# Designing a nanobody against a YCII-related protein

The target was a YCII-related domain-containing protein from Corynebacterium.

Target sequence: MKYFAVHYQYADESPEIVALRPVHREWLAALGAADQLVGSGPYTDGQGGALIIIRLPETATVSDAEELMDEDPFSREKALEGRSIREWNPVLNVFRSPDEDLN

Starting nanobody, numbered sequentially along its chain: QVQLVESGGGSVQAGGSLRLSCAASGSSISNFSVGWYRQAPGKQRELVAAISSAGFIIYADFVKGRFTISRDNAKNTVYLQMNSLKPEDTAVYYCKAVDFDDDDFRNPPEYWGQGTQVTVSS

A model of the two together, with the target as the first chain:
Amino acid sequence: MKYFAVHYQYADESPEIVALRPVHREWLAALGAADQLVGSGPYTDGQGGALIIIRLPETATVSDAEELMDEDPFSREKALEGRSIREWNPVLNVFRSPDEDLN
Amino acid sequence: QVQLVESGGGSVQAGGSLRLSCAASGSSISNFSVGWYRQAPGKQRELVAAISSAGFIIYADFVKGRFTISRDNAKNTVYLQMNSLKPEDTAVYYCKAVDFDDDDFRNPPEYWGQGTQVTVSS
């Protein structure tokens, strides 16, 4: 698997982001059902924005990650002030692996 | 708890079509996001398509518009319509249901079906 760190930029307490968050989370649930979501959440330091970690097939590029994230309701509704995506190596990973059988 | 049973697999010639069903029991499928996966002999399991409880859809790149995932909550079933089948689509197809909760994304419960065989001959 190839991992990507997705940084979203938006104002803390943006009314547009708040209004879209439920539908954004439903879209993230589709990524989760596809084993493409590792974790997601807003930054809590008052500056706004969020981090989303995704995983794609080993042959994937940053361009493939951009194409996937373009379908996020935040992106489609142009609610983000910015977005950056970088390939990321989970050298130490305590998050649960999708390959691990659960009970 | 939800139990999933896949059906609709079989043998077809290249260019043919099949519709797979993922029927749920024990709980309403409307509470789940559902993914279809496939595994050919000697290969790793790979995503085919996924649909959220709200109807957001993801397809693997190899699908290229040939397959359509849909849900019918009244029938408690998720479908995979497969058109223009190729020999490369030969695999066991599995469905997975995932219960995402805003409070517990770290370890959402997952439920798998037993799989249905799809064989596409030249």

Every structure and effect described here was predicted by computer, and binding was never measured.

## CDR2 and its neighbors

The first mutant was S33A/A50N. The binder's Ser33, in CDR1, grazed target Ala29 and Ala33, while Ala50, in CDR2, rested on target Ala33 and Ala34. The pair was predicted to diminish binding sharply, and the starting design remained the template for further edits. No reliable pose emerged, perhaps because a larger, polar asparagine fitted badly against helical alanines.

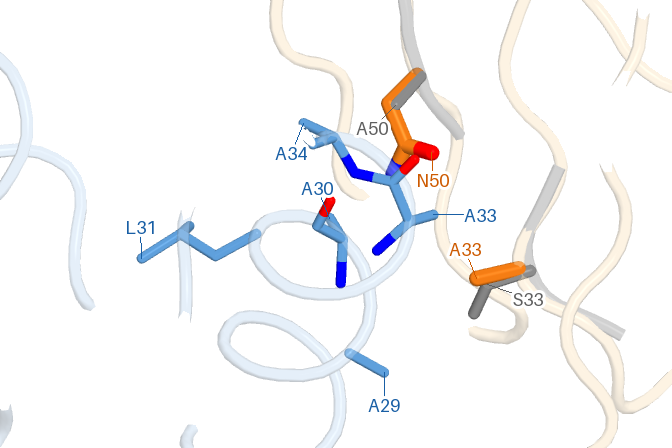
S33A/A50N overlaid on the earlier pose near target Ala29, Ala33 and Ala34, with old side chains gray, new ones orange and target residues blue. Only one of the repeated predictions is pictured each time, with dashes for its possible hydrogen bonds; the description keeps to bonds found in a majority of the models.

In F56L/D102G, the edits replaced a CDR2 ring lying against target Val23, Glu26, Trp27 and Pro73, and a CDR3 aspartate salt-bridged to target Arg25. The calculation strongly disfavored this mutant and could not place it with confidence. Lost aromatic surface or lost charge could each have been responsible.

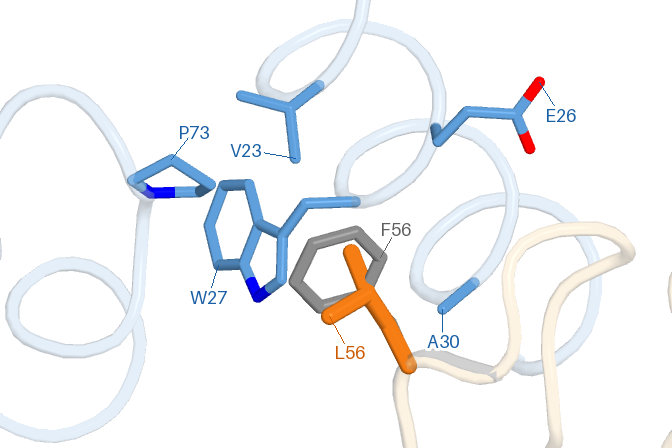
F56L overlaid on the earlier pose beside target Val23, Trp27 and Pro73.

F56R/F100A changed the same ring along with CDR3's Phe100, which lay over target Ala29 and Gly32. It ranked far worse, with no dependable complex. Arginine probably suited the largely nonpolar patch poorly, and alanine offered little to cover the helix.

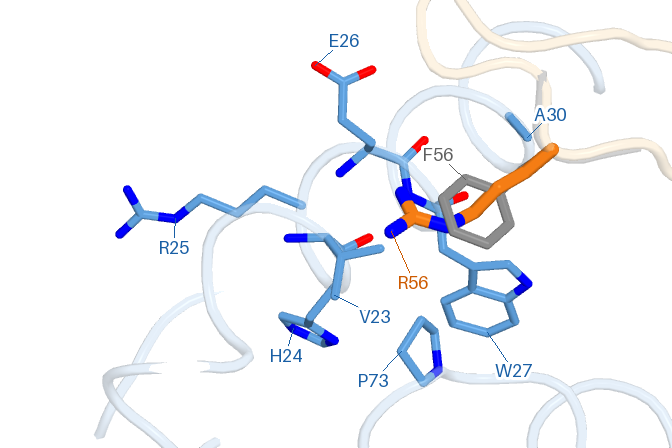
F56R overlaid on the earlier pose among target Val23, Glu26, Trp27 and Pro73.

A50V/I58Y enlarged two CDR2 residues: Ala50, on target Ala33 and Ala34, and Ile58, on target Ala30, Leu31 and Ala34. A large predicted loss followed, and the pose became uncertain. Small target side chains let a binder approach closely, so added bulk may have had nowhere to go.

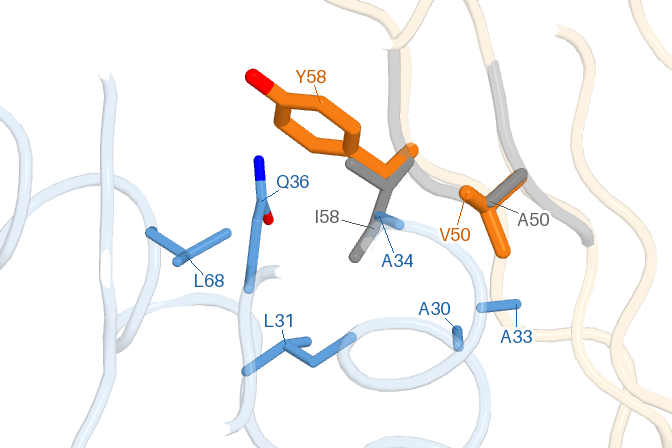
A50V/I58Y overlaid on the earlier pose near target Ala30, Leu31, Ala33 and Ala34.

F56N/D102Y again altered the ring beside target Trp27 and the partner of target Arg25. It was expected to hurt badly, and gave no trustworthy pose. Asparagine presumably could not replace a broad hydrophobic face, although the salt bridge was sacrificed too.

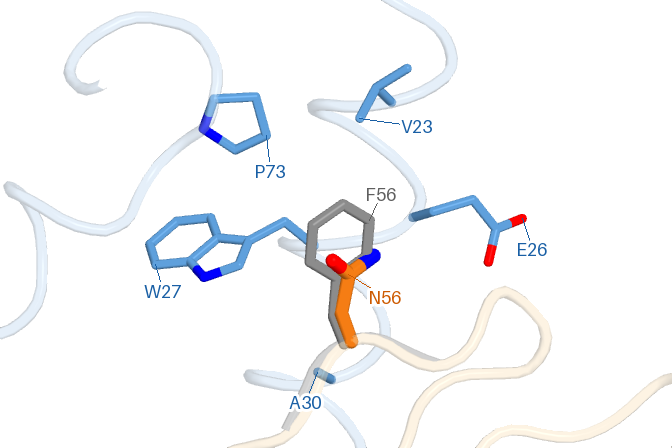
F56N beside target Val23, Glu26, Trp27 and Pro73.

## CDR2 and CDR3 along the target helix

S53A/F105W edited a CDR2 serine hydrogen-bonded to target Glu26 and a CDR3 phenylalanine that only brushed target Leu37. The pair was predicted to boost binding greatly and became the template. Trp105 settled against target Leu28, Ala29 and Leu37, while Ala53 made no lasting contact and the binder's Asn107 left target Arg96. The larger indole plausibly buried more nonpolar surface, though neither edit was tested alone.

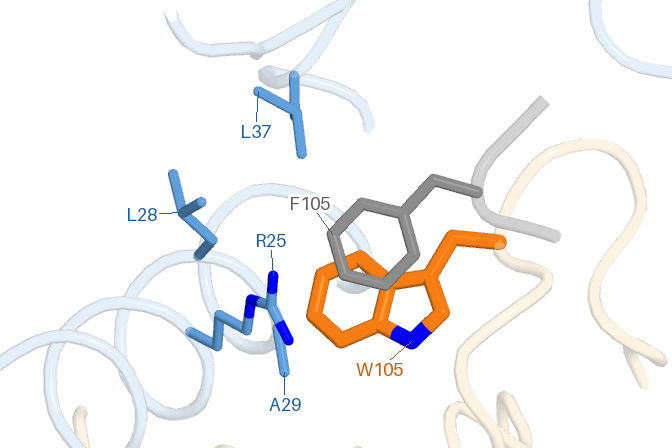
F105W with target Arg25, Leu28, Ala29 and Leu37.

F56E/F100T replaced the rings on the target's Trp27 patch and on its Ala29 and Gly32. This mutant ranked far below the new template and lacked a credible pose. Besides the loss of two flat faces, glutamate may have been repelled by target Glu26.

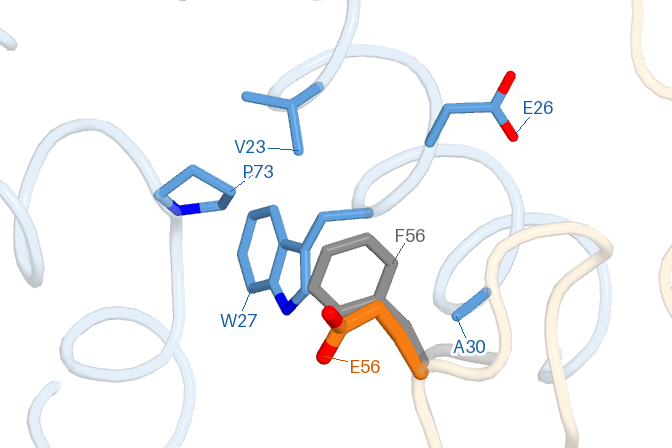
F56E overlaid on the earlier pose near target Glu26, Trp27 and Pro73.

A54L/F100Y enlarged CDR2's Ala54, which touched target Glu26, and added a hydroxyl to the ring over target Ala29 and Gly32. Predicted binding was essentially unchanged, so the template stayed. Tyr100 preserved the ring's contacts, and Leu54 lay against Glu26 and hydrogen-bonded to it through the backbone. Target Ala29 exchanged the binder's Ser52 for Ser33. Both edits seemed to be tolerated.

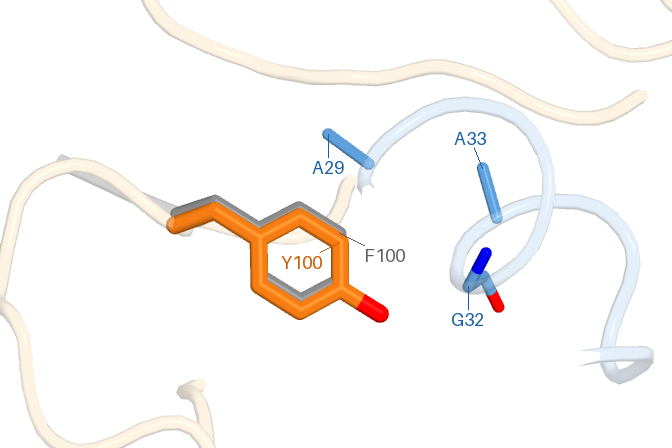
F100Y beside target Ala29, Gly32 and Ala33.

With F56S/F100D, small polar residues took over from the rings covering target Trp27 and Gly32 and their neighbors. The calculation heavily disfavored the result and found no convincing arrangement. Such side chains prefer water and probably left both patches poorly covered.

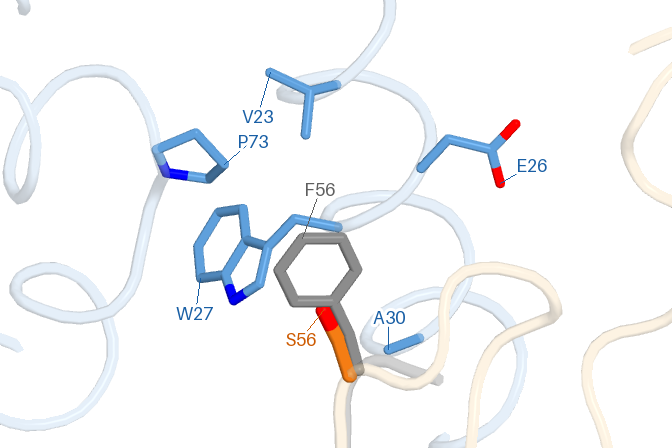
F56S overlaid on the earlier pose near target Val23, Trp27 and Pro73.

## CDR1 and CDR3

S33Y/R106N changed the serine skimming target Ala29 and Ala33, plus a CDR3 arginine with no persistent target contact. The predicted loss was large, with no well-defined pose. Tyrosine may have been too big for the gap beside the helix, though an indirect role for Arg106 remained possible.

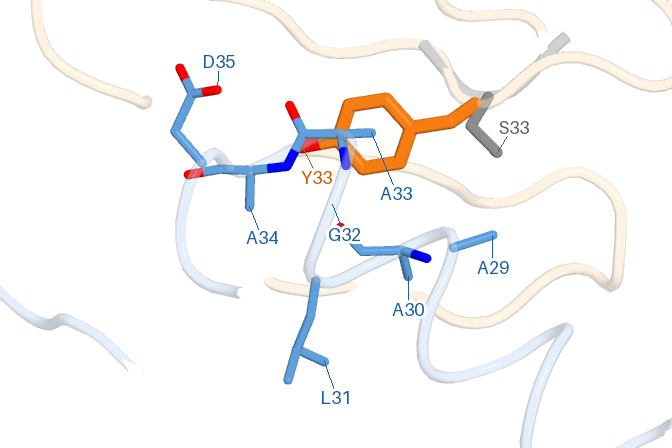
S33Y overlaid on the earlier pose along target Ala29 to Asp35.

In K96N/F100L, the binder's Lys96 had only lightly touched target Gly32, Ala33 and Asp35 in the template, while Phe100 covered target Ala29 and Gly32. Binding was predicted to diminish steeply, and the placement was unreliable. Branched leucine may have matched this flat surface less well than a ring, and a positive charge near Asp35 was also lost.

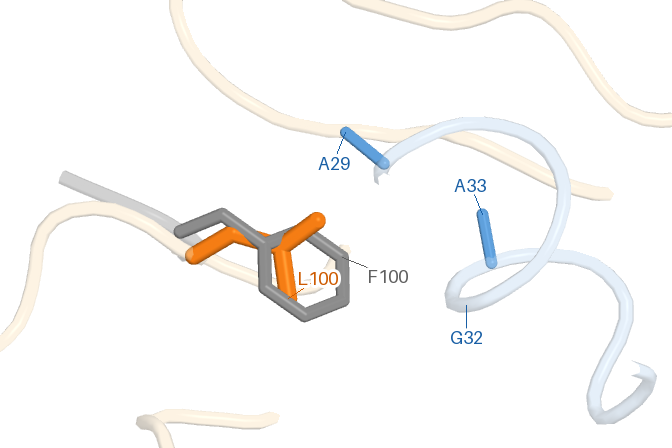
F100L overlaid on the earlier pose by target Ala29, Gly32 and Ala33.

S33A/F100Y combined two edits seen before, at the serine grazing target Ala29 and Ala33 and the ring over target Ala29 and Gly32. It ranked better and was adopted as the template. The binder's Ala33 now nestled against target Ala29, and Tyr100 kept the ring's contacts. Hydrogen bonds appeared from Tyr37 to the backbone of target Asp35 and from the Ala54 backbone to target Glu26, while Lys96 met target Ala33. A snugger fit was the likely reason, which also cast suspicion on A50N in the first mutant.

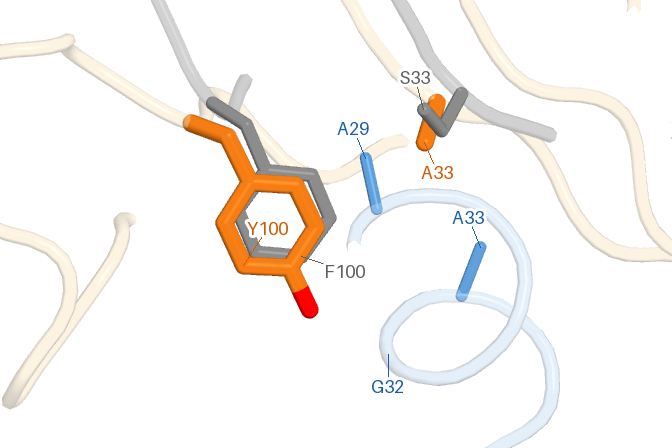
S33A/F100Y with target Ala29, Gly32 and Ala33.

## The edges of the interface

A54L/D101S altered the alanine against target Glu26 and a CDR3 aspartate that scarcely reached target Arg25. The pair was expected to help and became the next template. Leu54 retained the Glu26 contacts, and Ser101 made no stable ones. The binder's Asp103 formed a salt bridge with Arg25, Lys96 hydrogen-bonded to the backbone of target Ala33, and Ser52 lost touch with target Ala29. Since A54L had appeared in a neutral mutant, removing one charge from the acidic CDR3 may have let that loop settle, but the template had also changed.

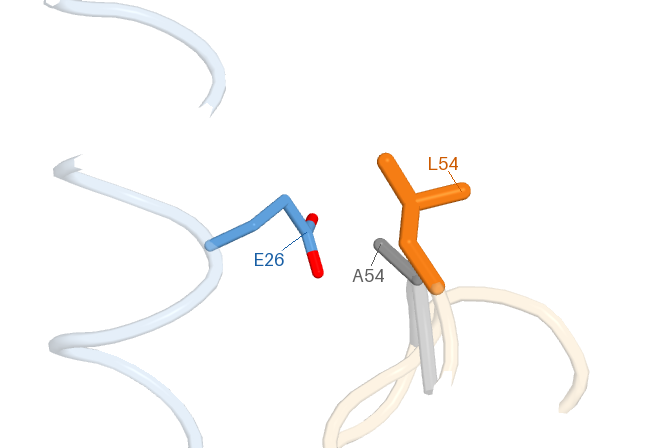
A54L next to target Glu26.

S28T/R106Y edited CDR1 and CDR3 residues that had no consistent target contact. It ranked about level with the template, which was kept. Thr28 stayed clear, while Tyr106 lay against target Arg96 and Ser97 and hydrogen-bonded to the latter's backbone. Backbone hydrogen bonds also linked Ala53 to target Glu26 and Asp103 to target Arg25. The Asp103 salt bridge and the Lys96 hydrogen bond disappeared, however, so gains and losses may have canceled.

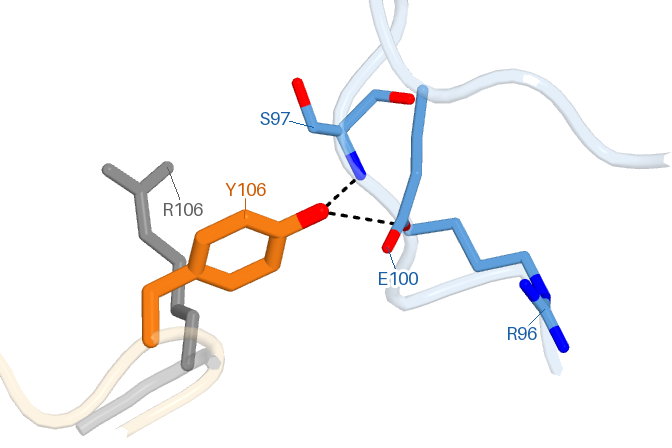
R106Y near target Arg96, Ser97 and Glu100.

W105G/N107G removed the indole lying on target Arg25, Leu28, Ala29 and Leu37, and an asparagine brushing target Pro98 and Asp101. It was strongly disfavored by the calculation. Neither glycine held a contact, and although Ala53 gained a backbone hydrogen bond to target Glu26, the Asp103 salt bridge and Lys96 hydrogen bond were lost. The missing indole probably mattered most, with a floppier loop perhaps adding to the cost.

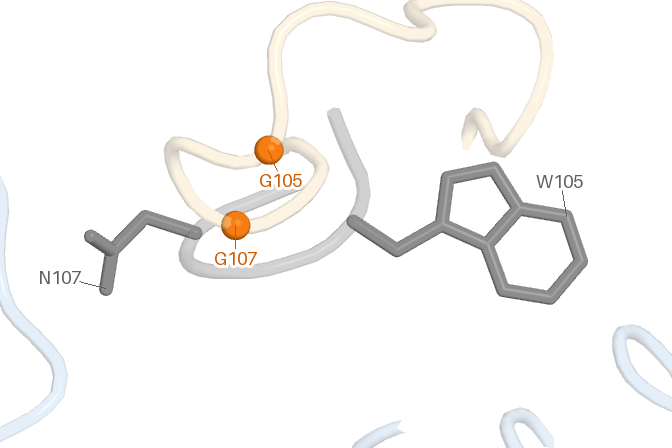
W105G/N107G, with the old binder overlaid on the new pose and no target residue near enough to draw.

A33L/P109L replaced the binder's alanine against target Ala29 and a CDR3 proline with no regular target contact. It was expected to hurt considerably and yielded no secure pose. Leucine may have crowded the helix, as suspected for tyrosine there, or the loop may have needed proline's rigidity.

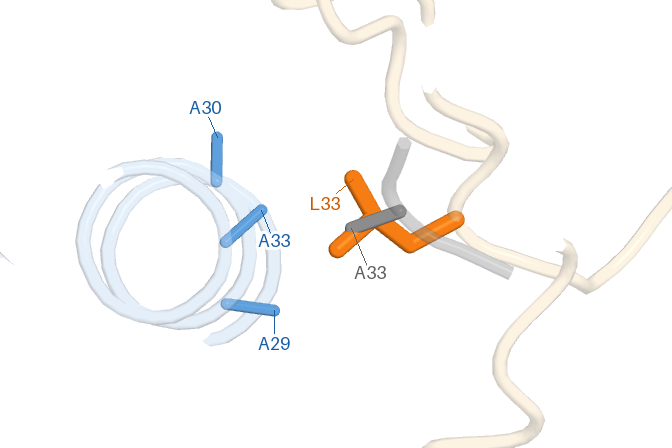
A33L beside target Ala29, Ala30 and Ala33.

## The whole interface

The best design carried S33A/S53A/A54L/F100Y/D101S/F105W. It ranked far better than the start, with a confidently predicted interface.

Final sequence: QVQLVESGGGSVQAGGSLRLSCAASGSSISNFAVGWYRQAPGKQRELVAAISALGFIIYADFVKGRFTISRDNAKNTVYLQMNSLKPEDTAVYYCKAVDYSDDDWRNPPEYWGQGTQVTVSS

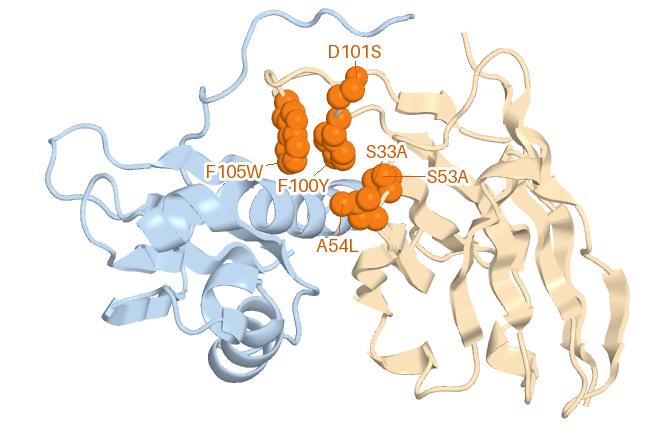
The final complex, with the target pale blue, the binder pale orange and the changed side chains as orange spheres.

The predictions favored aromatic side chains along the target's alanine-rich helix: Phe56 on target Val23, Trp27 and Pro73, tyrosine or phenylalanine at binder position 100 over target Ala29 and Gly32, and Trp105 on target Leu28, Ala29 and Leu37. Where the proteins came close, they favored alanine at binder positions 33 and 50, with Ile58 and the framework's Leu47 against target Ala34.

Polar contacts completed the modelled interface: Asp103 with target Arg25, Ser52 and the Leu54 backbone with target Glu26, and Tyr37 and Lys96 with the target backbone around Ala33. The designs to avoid were those that traded the rings for nonaromatic residues or added bulk at binder positions 33, 50 and 58. Because edits always came in pairs, each single-position preference remained an inference.